# Reading a nanobody interface on a DUF1330 protein

An aspartate sits in a loop just ahead of a helix, with arginine and tyrosine side chains from the binder gathered around it. It belongs to the target, a DUF1330 domain-containing protein from Phyllobacteriaceae, and the binder is a 125-residue nanobody. All structures and effects on binding described here are computed predictions, and none has been measured at the bench.

Target sequence: MYLVQILLPSADNSGVRFPHKQFEQLKRELADEFGGVTAFIQNPAEGLWREAAGESHDEVVLFEVMTHAIDVEVWKRRRTDLEGRFRQDQVVIRHLSIGVI

Starting nanobody: QVQLQESGGGLVQAGGSLRLSCAASGRSISDYAVGWYRQAPGKEREFVATINWDGSTGYADSVKGRFTISRDNAKNTVYLQMNSLKPEDTAVYYCAAGNLGYLADTRSPKSYNYWGQGTQVTVSS

The two are predicted to dock like this:
């Protein structure tokens, strides 16, 4: 079993946030294909950043799916698609071996 | 990359039998779910049968008891044995592979990454 993680920014390189619908669409696509998806927003120090007025936040949106096996060509194609959709030079997709009870 | 090629379609009289084959190339499909779908003219593509990587199977109610899906991992091939064919079984039959998700719905075409070109099955009355 594998846990696959997709890491995406919440905003483009100019700091403009992507529409919520864009993340909801990805969530639906992954749920349709994998039967389930978990999405998180990772924002490690939001309260501290509010005290430092004018600082930008870089939030990471994390999507997770569980798979029996990894089809590398499917994931490479998905990575390329996400790089275009989220205007990134590089999207991180990583996997971990997991056990499921 | 996986490529799928269906064969075994054709014209058959009602009550007859056909066996469809879905041969895969490019890589082994032993870890994949494989499904059969069909589409008649003017209708949406509908689920027919599926076999998962663990050997579990599912069938549409309209074909249950008449159709049998099986897999031969050594030949990288999945079969659909179609018995007691009816005119309403007339359609283009598609093979699909994918559905590596742990919780995926193997009856949903959205769970599949690879599709064949289709083979025509025509059942005459």
């Amino acid at each position: 079993m594998y846990l696959v993680q997709i890491l995406l920014p919440s905003a483009d390189n100019s700091g403009v946030r992507f529409p919520h619908k864009q993340f909801e669409q990805l969530k639906r696509e992954l749920a349709d294909e994998f039967g389930g998806v978990t999405a998180f927003i990772q924002n490690p120090a939001e309260g501290l950043w509010r005290e430092a007025a004018g600082e930008s936040h870089d939030e990471v949106v994390l999507f997770e799916v569980m798979t029996h096996a990894i089809d590398v060509e499917v994931w490479k194609r998905r990575r390329t698609d996400l790089e275009g959709r989220f205007r990134q030079d590089q999207v991180v997709i990583r996997h971990l071996s997991i056990g499921v009870i | 990359q996986v490529q799928l090629q269906e064969s075994g379609g054709g014209l058959v009289q009602a009550g007859g039998s056909l066996r469809l084959s879905c041969a895969a190339s490019g890589r082994s499909i032993s870890d994949y779910a494989v499904g059969w779908y069909r589409q008649a003219p003017g209708k949406e593509r509908e689920f027919v049968a599926t076999i998962n990587w663990d050997g579990s199977t599912g069938y549409a109610d309209s074909v249950k008891g008449r159709f049998t899906i099986s897999r031969d991992n050594a030949k990288n091939t999945v079969y659909l044995q179609m018995n007691s064919l009816k005119p309403e079984d007339t359609a283009v039959y598609y093979c699909a592979a994918g559905n590596l998700g742990y919780l995926a719905d193997t009856r949903s075409p959205k769970s599949y990454n690879y599709w064949g070109q289709g083979t025509q099955v025509t059942v005459s009355s």

Numbering runs sequentially along each chain, without an antibody scheme. Target residues are labelled as such, and all others are the nanobody's. Of its binding loops, CDR1 and CDR2 lie by the target loop holding H68 and the aspartate, D71, while CDR3 stretches across the site. Each mutant is made from and compared with the parent, the best design so far.

## Around target D32 and D71

Problem: S108 in CDR3 makes no steady contact with the target. What does S108->N do to the predicted strength of the complex?

Solution: It strengthens it, and this mutant becomes the parent. N108 just brushes target D32. Its amide may suit that polar spot, though so light a contact explains little.

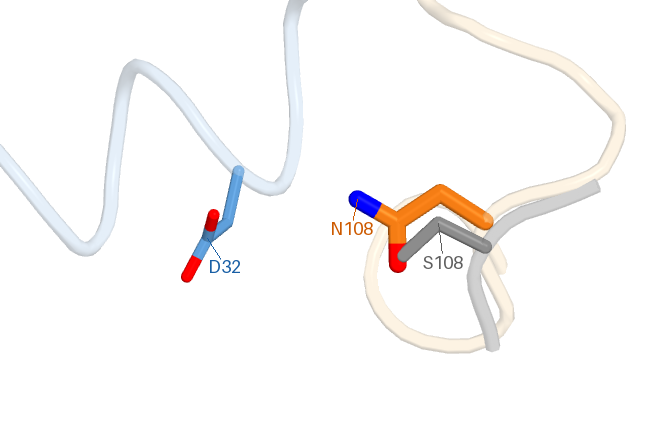
S108->N beside target D32, with the old side chain gray, the new one orange and the target blue. Throughout, dashed lines are the polar contacts of just the one model drawn; the text counts only contacts that most of the models share.

Problem: R27 in CDR1 forms a salt bridge with target D71 and a hydrogen bond to the backbone of target I70. What is R27->L likely to do to binding?

Solution: It is predicted to diminish it. L27 finds no lasting partner, Q1 loses a hydrogen bond to target R77, and D31 comes off target A69. Leucine cannot replace arginine's polar contacts, which probably steady the surrounding region too.

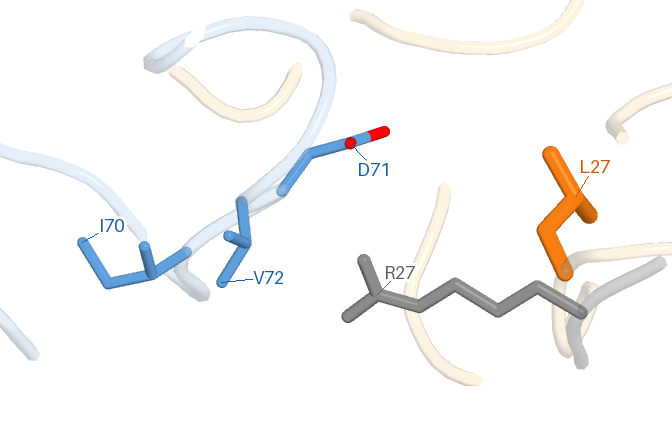
R27->L with target I70, D71 and V72.

Problem: K110 in CDR3 rests against target D32 and forms a salt bridge with it. True or false: compared with the parent, K110->G changes binding very little.

Solution: False; predicted binding deteriorates. G110 only grazes target D32 and E33. N108 gains a hydrogen bond to target D32, apparently too little to replace the charge pair.

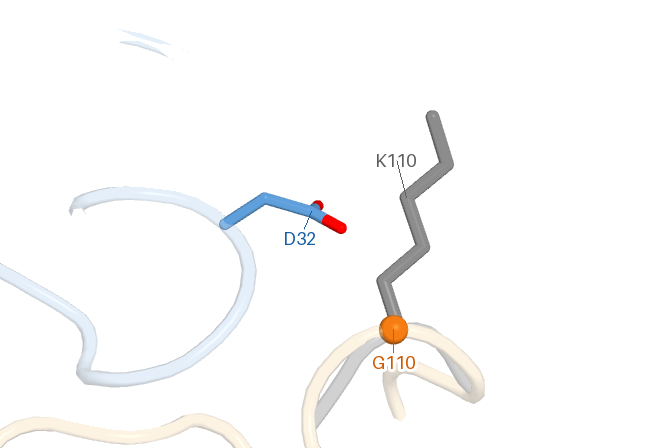
K110->G beside target D32.

## CDR3 along target F34 and G35

Problem: A104 lies against target F34, and their backbones share a hydrogen bond. Claim: the A104->M mutant and the parent bind about equally. True or false?

Solution: False; the mutant is predicted to bind far worse. No reliable arrangement of the complex emerges, so its contacts cannot be read. With the backbones so close, there may be no room for methionine.

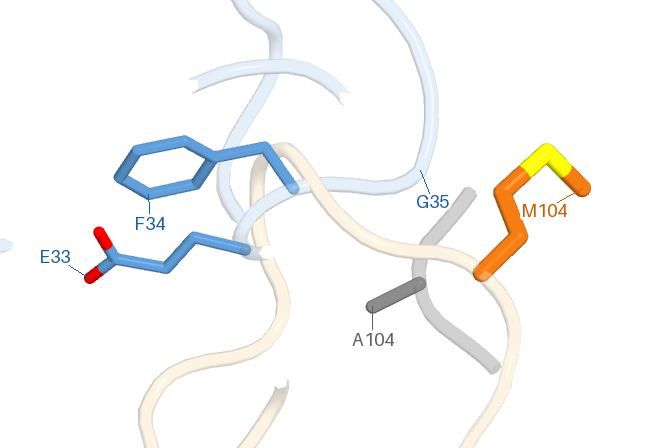
A104->M laid onto the parent's pose, with target E33, F34 and G35.

Problem: Next door, L103 sits on target G35. If L103->F were made, would you call the result a stronger or weaker binder?

Solution: Stronger, by prediction, and it becomes the parent. F103 still covers target G35 and also reaches target M66, although Q1 loses its hydrogen bond to target R77. Glycine leaves the backbone accessible, and a flat ring plausibly spans that surface and the nonpolar methionine better than leucine does.

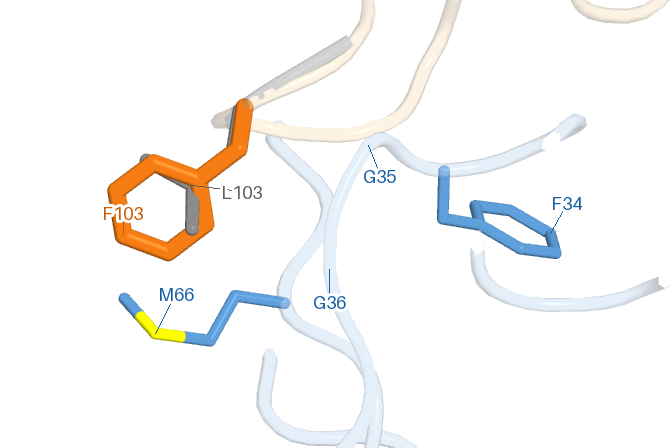
L103->F with target F34, G35, G36 and M66.

## CDR3 across the target's helices and loops

Problem: Y114 hydrogen-bonds to target D71 and presses against target D71 and V74. Does Y114->T do anything to binding at all?

Solution: Yes, it greatly weakens predicted binding, and the nanobody can no longer be placed with confidence. Threonine has a hydroxyl too, but is probably too short to deliver it to the aspartate, and has no ring to cover the valine.

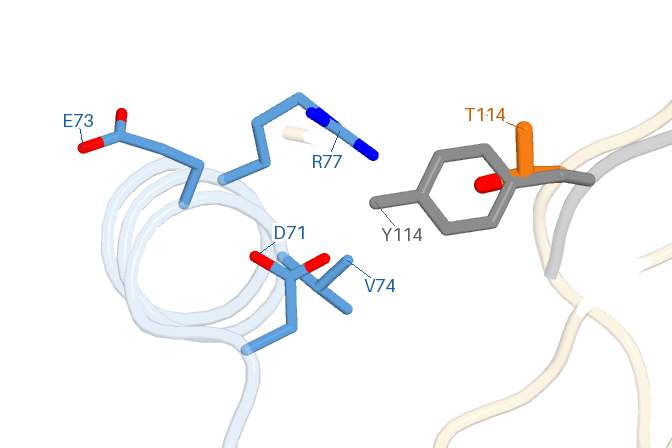
Y114->T with target D71, E73, V74 and R77.

Problem: K110 holds its positive charge against target D32. What does K110->E do to the strength of the complex?

Solution: It weakens the modelled complex severely. E110 still leans on target D32, but the salt bridge is gone. Setting one carboxylate beside another likely turns attraction into repulsion.

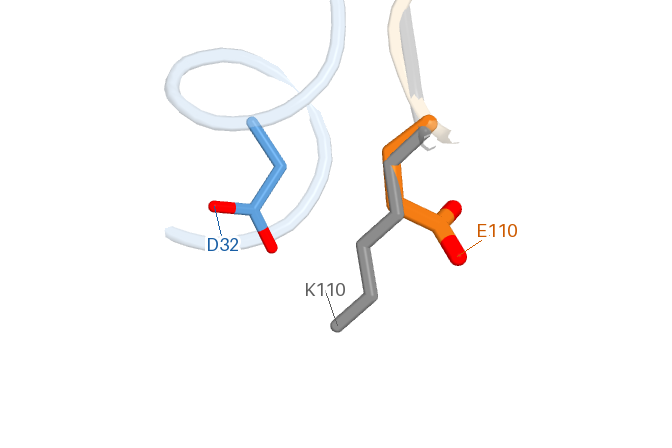
K110->E beside target D32.

Problem: L100 touches target H68 and hydrogen-bonds to it through the nanobody's backbone. What is L100->Q likely to do to binding?

Solution: The prediction is that it diminishes it. Q100 keeps the backbone-to-backbone bond and contacts target H68 and A69, but another backbone hydrogen bond to the histidine disappears, as does the salt bridge from R27 to target D71. The polar side chain may shift how the loops fit together.

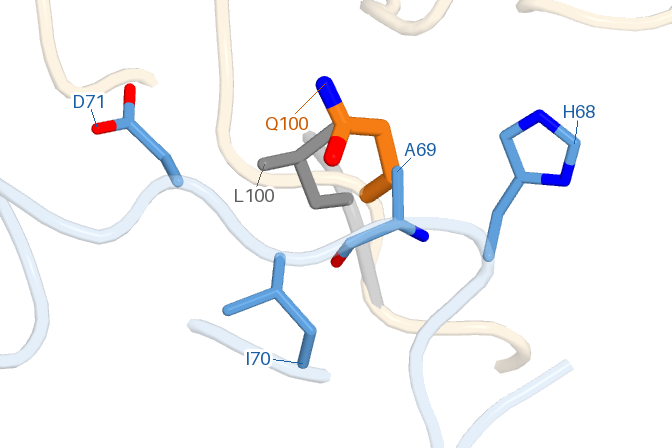
L100->Q with target H68, A69, I70 and D71.

Problem: A104 meets target F34 through both packing and a backbone hydrogen bond. True or false: compared with the parent, A104->T changes binding very little.

Solution: False; computed binding deteriorates sharply, leaving no trustworthy bound structure. Threonine is only modestly larger than alanine, but it branches right beside the backbone, where space seems scarce.

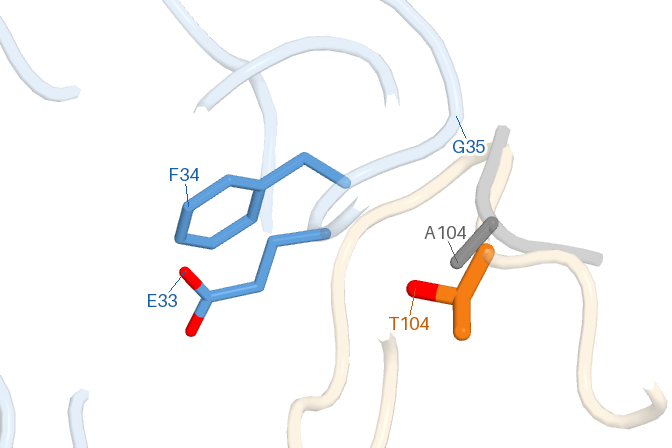
A104->T with target E33, F34 and G35.

## The rim beside target D32

Problem: N108 makes glancing contact with target D32. Claim: the N108->Q mutant and the parent bind about equally. True or false?

Solution: False; the mutant is expected to bind worse. Q108 has no settled contact with the target. The amide is the same, so the extra methylene presumably carries it out of position.

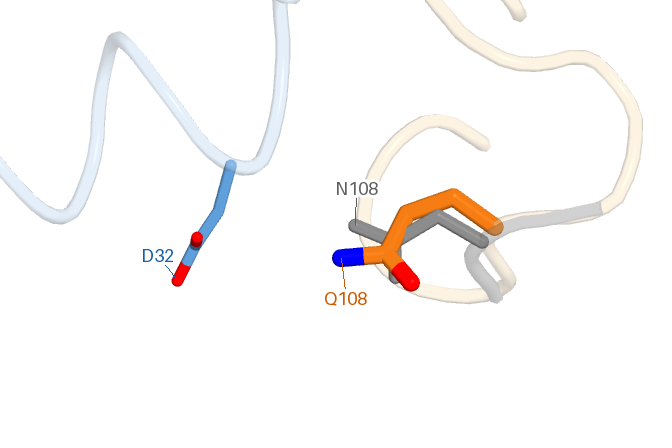
N108->Q beside target D32.

Problem: N108 is neutral and only skims the acidic target D32. If N108->R were made, would you expect a stronger or weaker binder?

Solution: Much weaker, by prediction. Yet R108 forms a salt bridge with target D32, and Q1 regains its hydrogen bond to target R77. These contacts do not explain the result, a reminder that an added salt bridge need not improve a design.

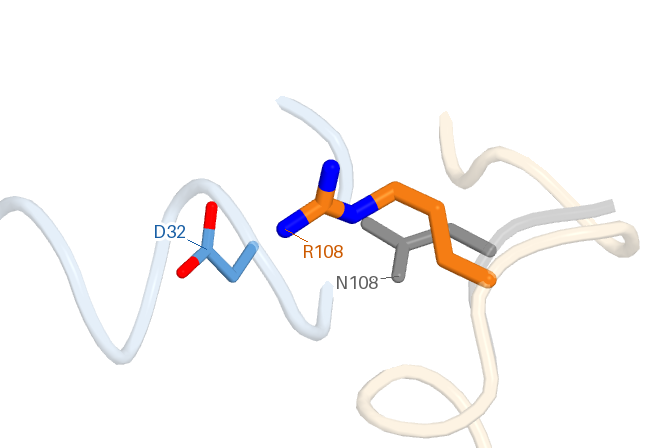
N108->R beside target D32.

Problem: The parent still has N108 at the edge of target D32. Does N108->K do anything to binding at all?

Solution: Yes, it weakens predicted binding greatly. K108 makes no consistent target contact. Both positive residues may interfere with nearby K110, which already pairs with the aspartate. Taken with glutamine, they also suggest that long side chains fit poorly here.

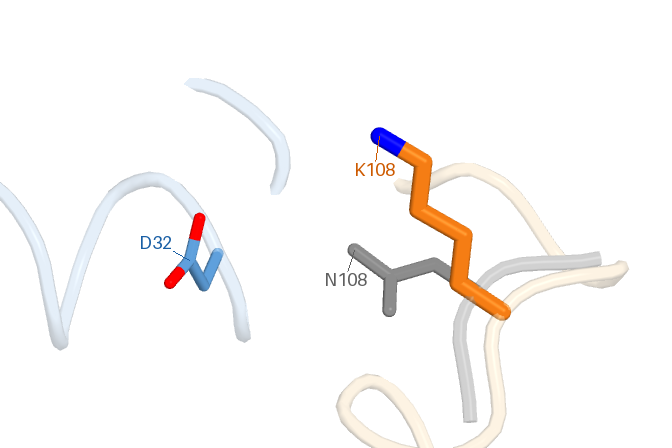
N108->K beside target D32.

## The backbone contact at target F34

Problem: A104 nestles against the hydrophobic target F34, backbone bonded to backbone. What does A104->L do to the strength of the complex?

Solution: It weakens it drastically in the prediction, and no dependable binding geometry remains. Leucine's nonpolar character might suit a phenylalanine, but its bulk probably forces the backbones apart.

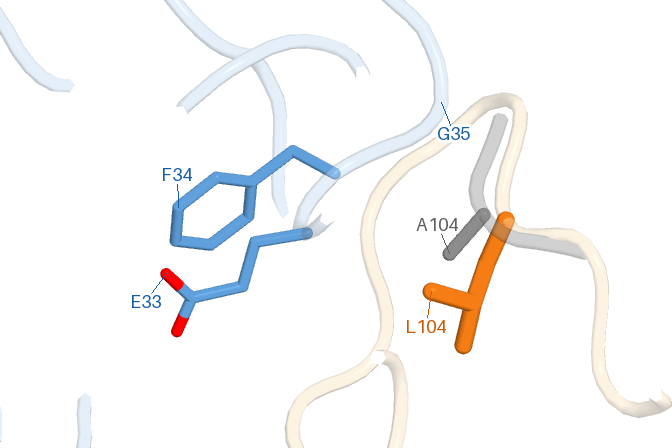
A104->L with target E33, F34 and G35.

Problem: A104 touches target F34 where a target helix ends. What is A104->F likely to do to binding?

Solution: It is predicted to diminish it greatly, and the nanobody's placement is again uncertain. Flexible, polar, branched and aromatic replacements all fare alike here, which points to size as the shared difficulty.

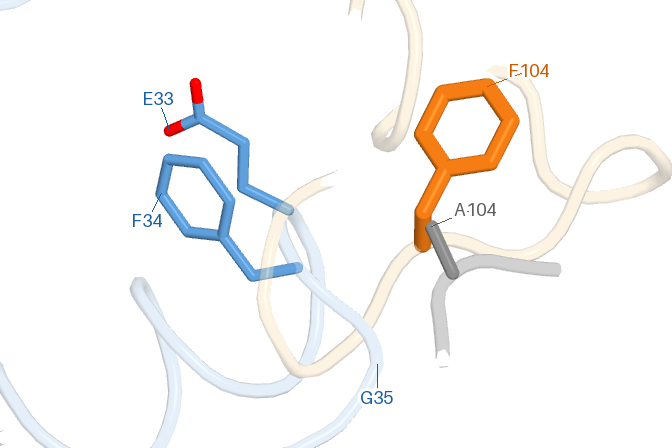
A104->F laid onto the parent's pose, with target E33, F34 and G35.

## The strand and loop from target M66 to D71

Problem: R27 pairs its charge with target D71. True or false: compared with the parent, R27->I changes binding very little.

Solution: False; modelled binding deteriorates. I27 has no stable hold on the target, and D31 again leaves target A69. Isoleucine behaves much like leucine, suggesting that this position depends on arginine's reach and charge.

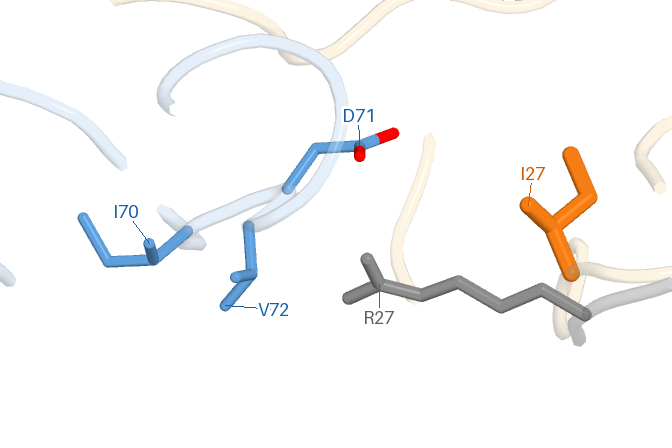
R27->I with target I70, D71 and V72.

Problem: Y102 in CDR3 lies on target M1 and M66, and its backbone hydrogen-bonds to that of the latter. Claim: the Y102->N mutant and the parent bind about equally. True or false?

Solution: False; the mutant is predicted to bind far worse. N102 still touches target M1 but loses both the packing and the bond with target M66. The broad ring probably rests well on the methionines and thereby holds the backbone against the target strand.

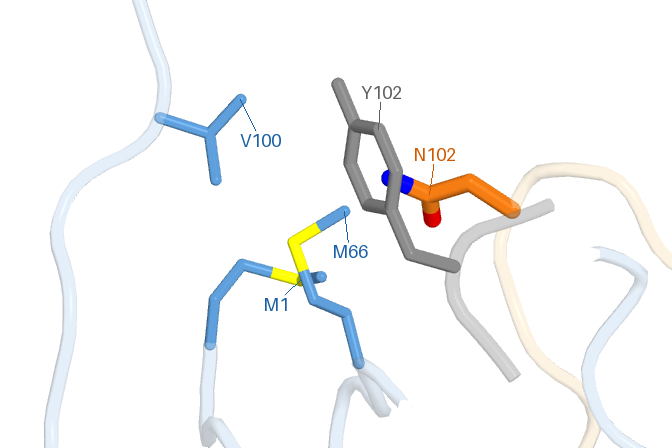
Y102->N with target M1, M66 and V100.

Problem: Y114 covers target D71 and V74 and hydrogen-bonds to the aspartate. If Y114->G were made, would you call the result a stronger or weaker binder?

Solution: Far weaker, as computed, with no convincing docked structure. Glycine removes the side chain and may also loosen the loop. Since threonine fares similarly, loss of the tyrosine itself is the likelier cause.

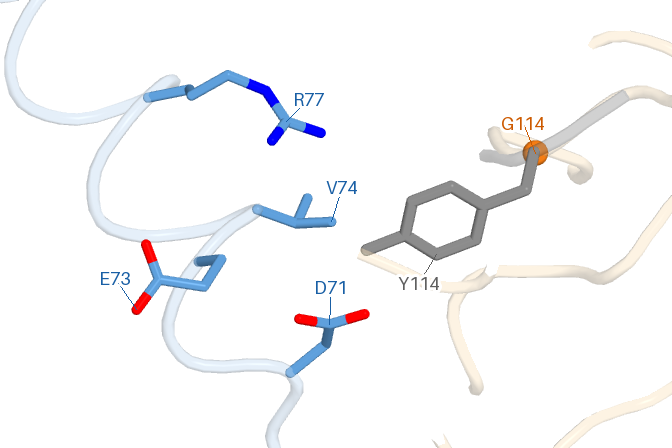
Y114->G with target D71, E73, V74 and R77.

## The flanks of CDR3

Problem: N99, near the start of CDR3, makes only faint contact with target H68. Does N99->G do anything to binding at all?

Solution: Yes, it strengthens predicted binding, and this mutant becomes the parent. G99 touches target H68 just as faintly, and A104 loses its packing against target F34, so the contacts do not account for the gain. Glycine may let the loop adopt a less strained shape.

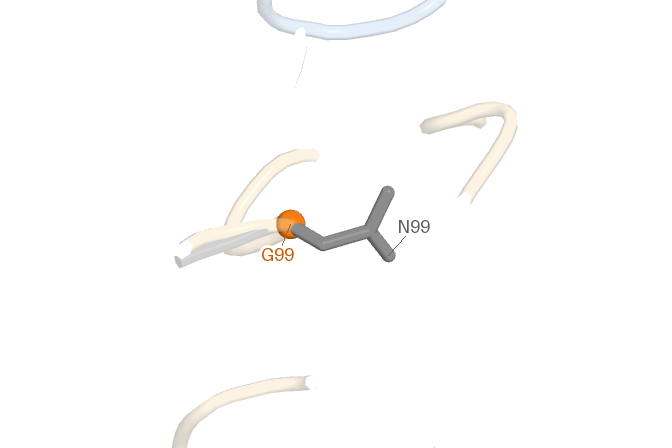
N99->G, with no target residue near enough to be drawn.

Problem: K110 remains against target D32, joined by a salt bridge. What does K110->N do to the strength of the complex?

Solution: It weakens the predicted complex greatly. N110 keeps no regular target contact, and S111 stops packing against target E33. Like glycine and glutamate, asparagine lacks the long, positive side chain that this position seems to need.

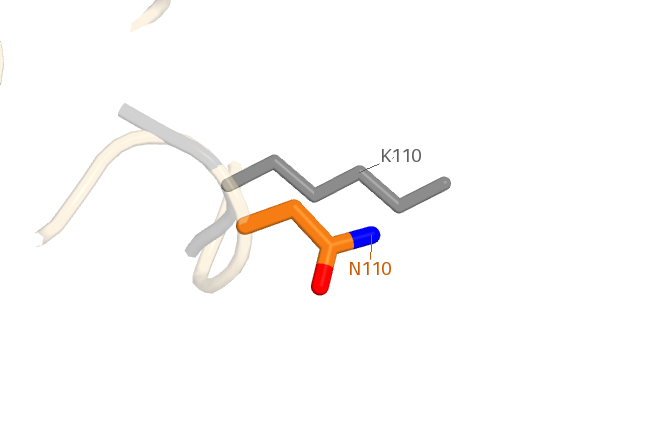
K110->N with the parent laid onto the mutant's pose and no target residue near enough to be drawn.

## The whole interface

The best design carries S108->N, L103->F and N99->G. It is predicted to bind far better than the starting nanobody, and its interface is modelled with confidence.

Final nanobody: QVQLQESGGGLVQAGGSLRLSCAASGRSISDYAVGWYRQAPGKEREFVATINWDGSTGYADSVKGRFTISRDNAKNTVYLQMNSLKPEDTAVYYCAAGGLGYFADTRNPKSYNYWGQGTQVTVSS

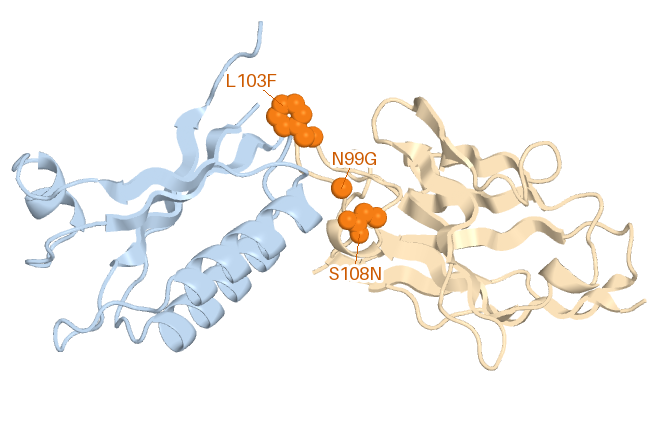
The final complex, with the target pale blue, the nanobody pale orange and side chains that differ from the start as orange spheres.

The predictions favor a long, positive side chain at each of the site's aspartates: R27 for target D71 and K110 for target D32. They also favor tyrosine at 114, where it bonds to target D71 and covers target V74, and at 102, where it lies across target M1 and M66. Y32, W53 and N113 contact the target as well, but no mutant tests them.

CDR3 forms backbone hydrogen bonds from L100, Y102 and A104 to target H68, M66 and F34, respectively. Along this stretch, the predictions favor glycine at 99, leucine over glutamine at 100, and a small alanine at 104. Phenylalanine is preferred at 103, over target G35, although its contact with target M66 does not persist in the final model. At the rim, 108 does best with a short, neutral asparagine.

For predicted binding, avoid enlarging 104, stripping the rings from 102 or 114, removing the positive charge at 27 or 110, or putting a long or positive side chain at 108.